The target is a MADF domain-containing protein from Aphididae.

Target sequence: MKFIHLYEIHEVLWNTIVPEYKNKHARQIALEKICNEMAIENFGVNEAKAKINNMRSAYCQEVKKLIASKHSETGTDSIYKPTVPWFNLMDSFPKSHVI

Starting minibinder: SELLEKVYKLLKKIAKLVEDDEDDRWDIGNAEAQFAIYMGGKDPKQAKKRLIKVLKDMIEEFGKKNKEVGEILEIIIEILENLN

All structures and binding effects here were computed, not measured.

## Mutant 1

E32Q+I37L+G40F changed three helix 2 residues that only grazed the target: E32 at S57 and C60, I37 at Y59, and G40 at V63. Predicted binding improved, and this became the template, the design carried forward. Q32 settled against target C60, L37 had no stable partner, and F40 met target E62, V63, L66 and P82. Covering that largely hydrophobic patch may have helped, but the pose shifted and no replacement was tested alone.

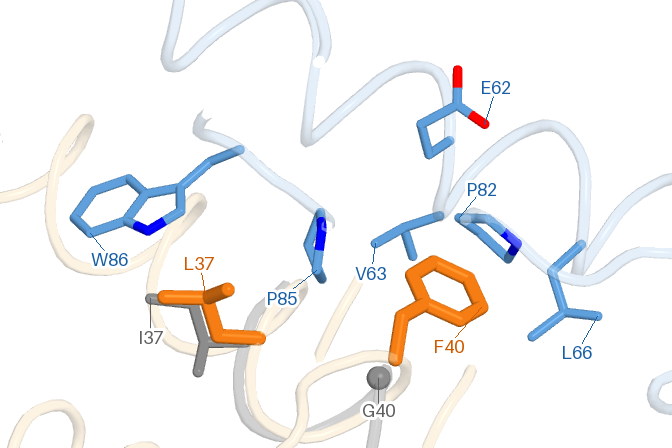
G40F and I37L near target E62, V63, L66 and P82, with the old binder overlaid on the new pose (old side chains gray, new orange, target residues blue). The close-ups each come from a single predicted structure, whose polar contacts are dashed; the description keeps to bonds found in a majority of the models.

## Mutant 2

Before F35L+L37I+K53R, binder F35 touched target V63, L37 was unengaged, and K53 lay against target T16. Per the model, binding moved downward, so the template stayed. In a shifted pose, I37 reached target Y59 and P94, but L35 lost contact and R53 only brushed T16. The lost aromatic packing was one possible cause.

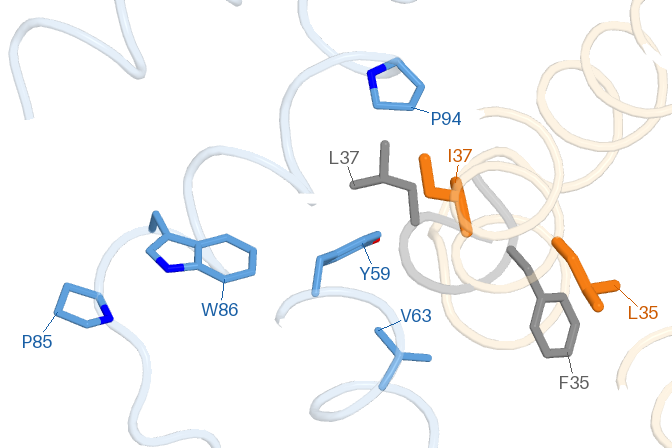
L37I and F35L with target Y59, V63 and P94.

## Mutant 3

G29T replaced a helix 2 glycine that hardly reached target R56. The binding outlook was likely positive, making this the template. T29 packed against and hydrogen-bonded to target N53 and R56. Threonine probably filled a small gap while offering a hydroxyl to polar neighbors.

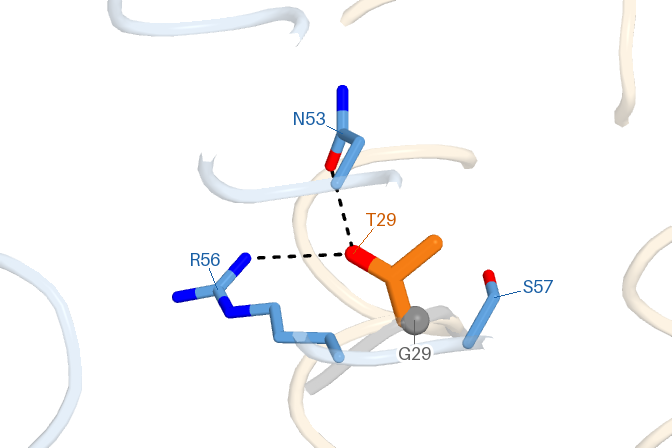
G29T with target N53, R56 and S57.

## Mutant 4

W26F shrank a helix 2 ring seated among target L13, R27, K49, I52 and R56. Predicted binding was essentially untouched, and W26 stayed. F26 lost L13 but kept the other contacts, including a backbone hydrogen bond with R56, so the smaller aromatic apparently sufficed.

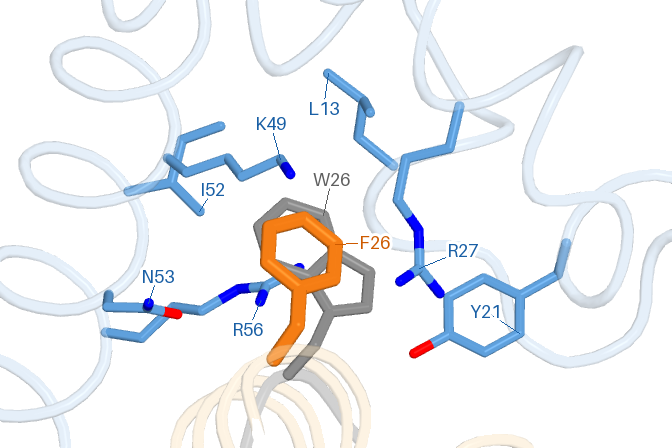
W26F among target L13, R27, K49, I52 and R56.

## Mutant 5

F40L trimmed the helix 2 residue covering target E62, V63, L66, P82 and F87. Modelled binding moved upward, and L40 joined the template. It touched only V63, while binder E5 gained a salt bridge to target K64, and binder Y8 and Q32 reached target Q61 and S57, respectively. Less bulk may have let the helices seat better.

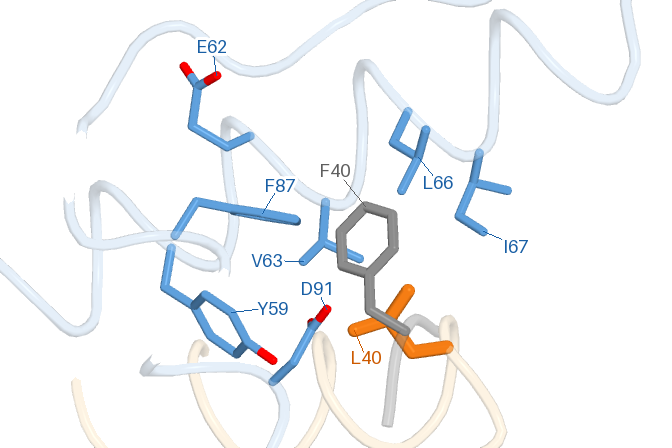
F40L with target E62, V63, L66 and F87.

## Mutant 6

A36Y+K42E+Q46I altered a helix 2 alanine nestled against target Y59, C60 and V63, an unengaged loop lysine, and a helix 3 glutamine skimming target I17. The predicted binding outlook was strongly negative, and the template stood. Y36 traded Y59 for target K64, E42 and I46 made only glancing contacts, and helix 1 lost interactions. Tyrosine may have wedged the surfaces apart, though its effect was not isolated.

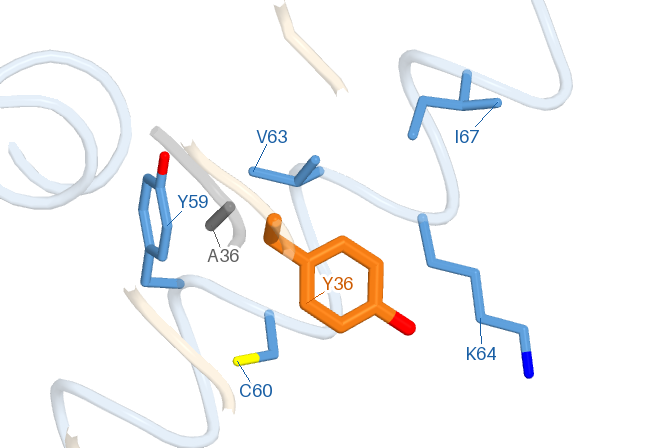
A36Y with target Y59, C60, V63 and K64.

## Mutant 7

Q46F+K49E+K53E changed binder helix 3, where Q46 grazed target I17, K49 rested on it, and K53 touched target T16. Binding was predicted to be compromised, so the set was dropped. F46 contacted target I17 and V98, but neither glutamate found a partner, and binder E22 and D23 lost salt bridges to target K49 and K24. The long lysine chains may have supplied useful packing.

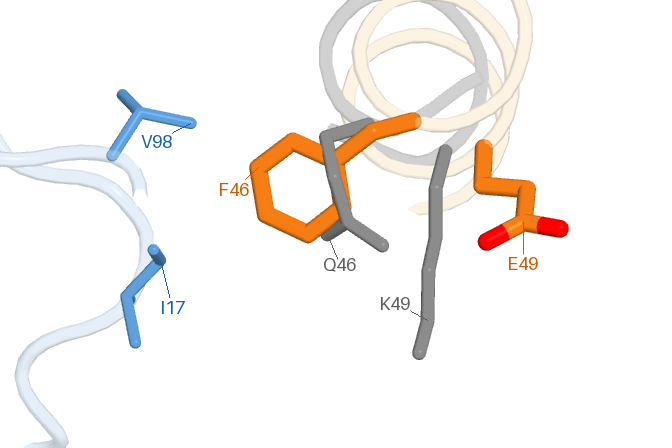
Q46F and K49E near target I17 and V98, with the old binder overlaid on the new pose.

## Mutant 8

T29Q lengthened the residue hydrogen-bonded to target N53 and R56. Per the model, binding fell sharply, and T29 stayed. Q29 kept only packing against N53, and helix 1 lost contacts. Glutamine was probably too long to place its polar group in this gap.

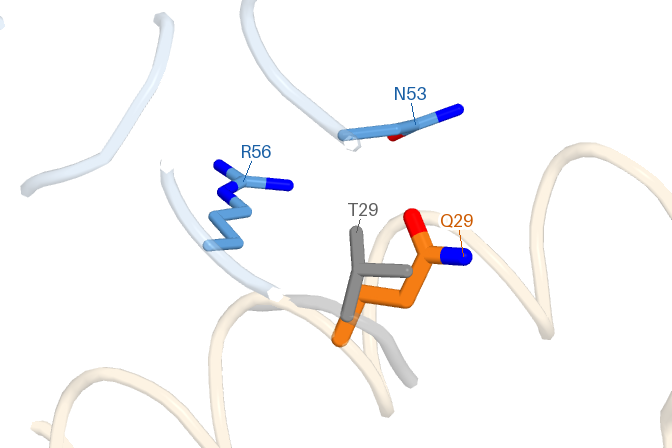
T29Q with target N53 and R56.

## Mutant 9

K42H replaced the loop lysine, which had no lasting target contact. The binding outlook was likely neutral, leaving the template unchanged. H42 touched target P85, a contact perhaps too peripheral to matter.

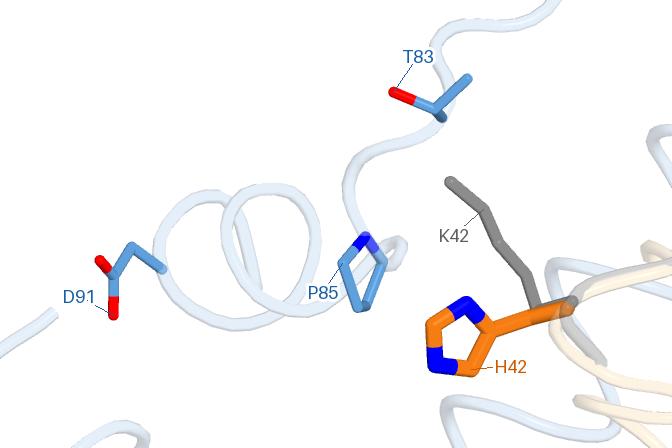
K42H near target T83, P85 and D91.

## Mutant 10

L40W enlarged the residue resting on target V63. Predicted binding was severely compromised, and L40 stayed. The binder could not be placed reliably, so no new contacts could be read. Since leucine had also outperformed phenylalanine, excess bulk was a plausible cause.

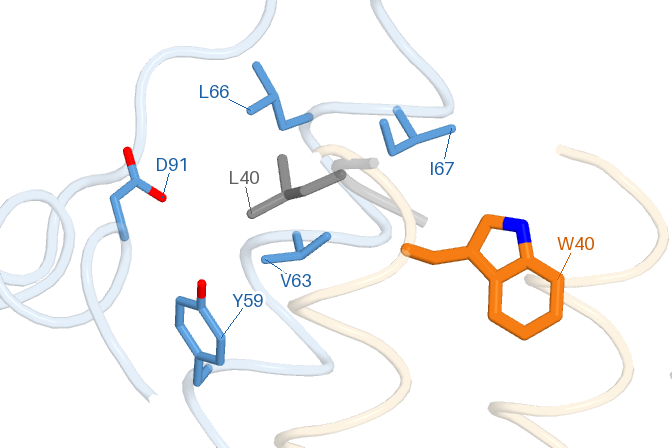
L40W overlaid on the template's pose, near target Y59, V63, L66 and I67.

## Mutant 11

Before T29N+Q32E+E61D, binder T29 bonded to target N53 and R56, Q32 touched target S57 and C60, and E61 in helix 3 paired with target K22. Modelled binding moved far below that of the template, which stayed. In a shifted pose, N29 hydrogen-bonded to R56 and S57, while E32 and D61 scarcely reached the target. Altered hydrogen bonds, lost packing and the broken salt bridge could each have contributed.

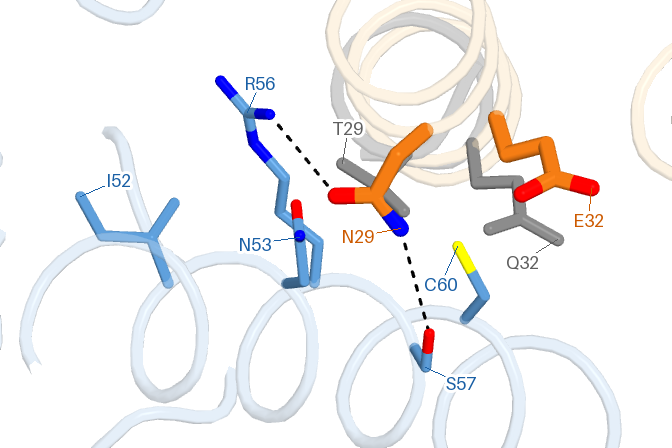
T29N and Q32E with target N53, R56, S57 and C60.

## Mutant 12

N30L+A36R+K53H replaced a helix 2 asparagine hydrogen-bonded to target Y21 and the W14 backbone, the alanine against target Y59, C60 and V63, and the lysine on target T16. The computed binding outlook was strongly negative, and nothing was kept. No dependable pose emerged. Leucine's side chain cannot hydrogen-bond and arginine may have crowded the alanine site, but the causes could not be separated.

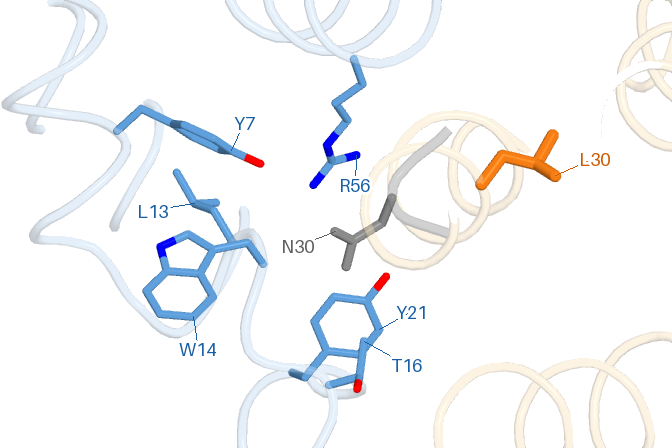
N30L overlaid on the template's pose, near target W14, Y21 and R56.

## Mutant 13

A33G removed a helix 2 methyl group lying against target R56. Binding was predicted to be about the same, and A33 stayed. G33 only brushed R56, suggesting that the methyl contributed little.

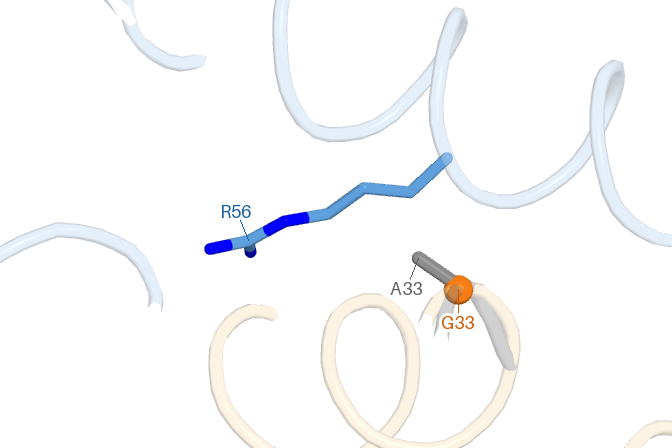
A33G beside target R56.

## Mutant 14

L37V+K53L+D57E changed residues touching target Y59, T16 and K22, respectively. Per the model, binding moved steeply downward, so the template held. V37 left Y59, L53 moved to target I17, and E57 formed a salt bridge with K22. The pose shifted and binder E22 and D23 lost salt bridges, which may have outweighed the new one.

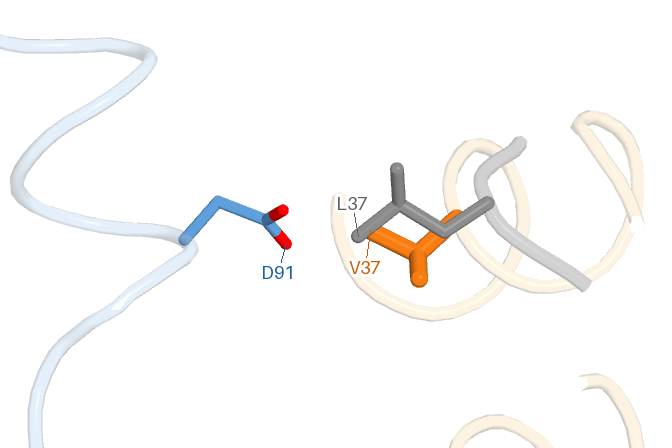
L37V near target D91, with the old binder overlaid on the new pose.

## Mutant 15

Y8L+Q32K+K53Y replaced the helix 1 tyrosine spanning target C60, Q61 and K64, the glutamine on target S57 and C60, and the lysine on target T16. The predicted outlook for binding was much worse, and the set was discarded. The model gave no trustworthy placement. Losing the ring or adding positive charge near a basic surface might have been responsible.

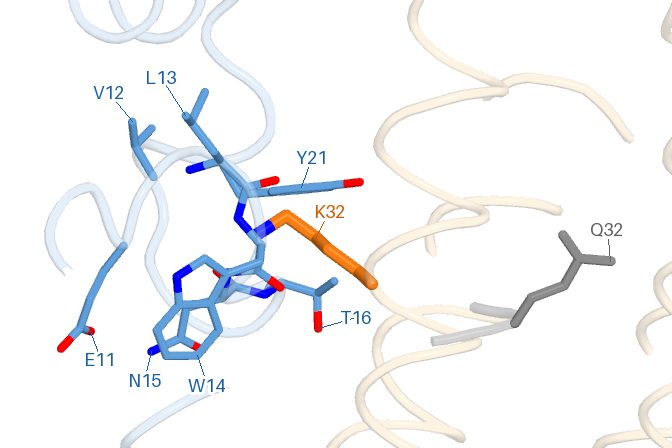
Q32K overlaid on the template's pose, with target L13, W14, N15, T16 and Y21.

## Mutant 16

K42Y put tyrosine at the unengaged loop position. Binding was predicted to suffer greatly, and K42 stayed. Y42 met target I67 and H71 in a different pose. The ring may have favored another arrangement, though its contacts alone did not explain the drop.

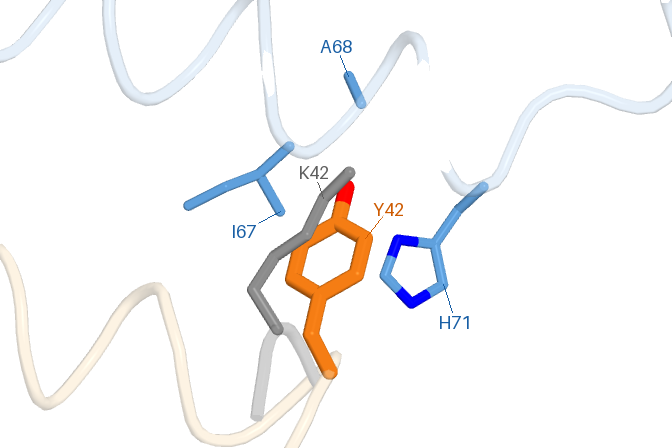
K42Y near target I67, A68 and H71, with the old binder overlaid on the new pose.

## Mutant 17

A33E introduced an acid where alanine touched target R56. Modelled binding moved neither up nor down appreciably, and the template remained. E33 formed a salt bridge with R56, hydrogen-bonded to target Y7 and touched target M90. The cost of partly burying a charge may have cancelled those gains.

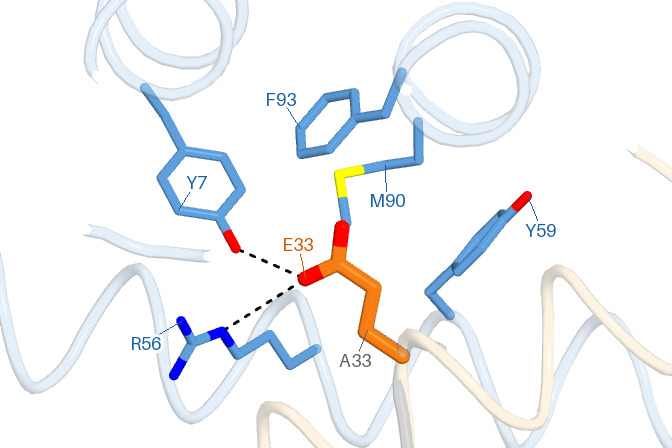
A33E with target Y7, R56 and M90.

## What the predictions favor

The best design was mutant 5, carrying G29T+E32Q+I37L+G40L relative to the start. It was predicted to bind far better than the starting binder, with a confidently modelled interface.

Final sequence: SELLEKVYKLLKKIAKLVEDDEDDRWDITNAQAQFALYMLGKDPKQAKKRLIKVLKDMIEEFGKKNKEVGEILEIIIEILENLN

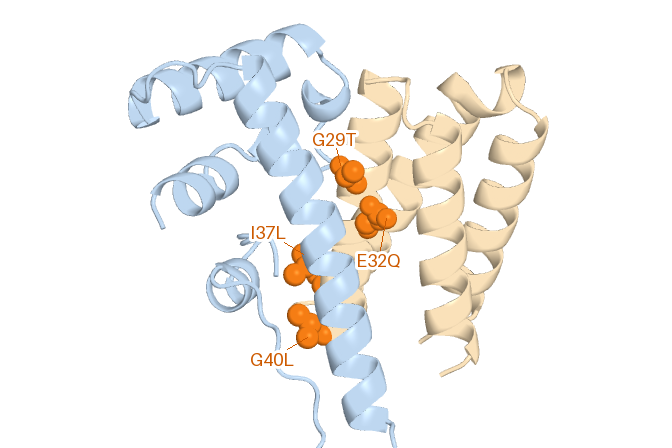
The final complex, with the target pale blue, the binder pale orange and side chains that differ from the start as orange spheres.

The predictions favor an interface carried by binder helix 2. It has tryptophan or phenylalanine at 26 against target I52 and R56, compact polar threonine at 29 for target N53 and R56, and medium-sized leucine at 40 on target V63. Combined replacements suggest, less firmly, keeping binder N30 for its hydrogen bonds, Q32 neutral and A36 small. Position 33 tolerated both glycine and glutamate.

On the flanks, the favored design lays binder Y8 across target C60, Q61 and K64, and binder K49 and K53 along target I17 and T16. Its acidic residues meet the target's basic ones: E5 with K64, E22 with K49, D23 with K24 and R27, and E61 with K22.

The predictions argue against glutamine at 29, tyrosine at 42 and large rings at 40, especially tryptophan. Extra local contacts often brought no predicted benefit, particularly when contacts elsewhere were lost.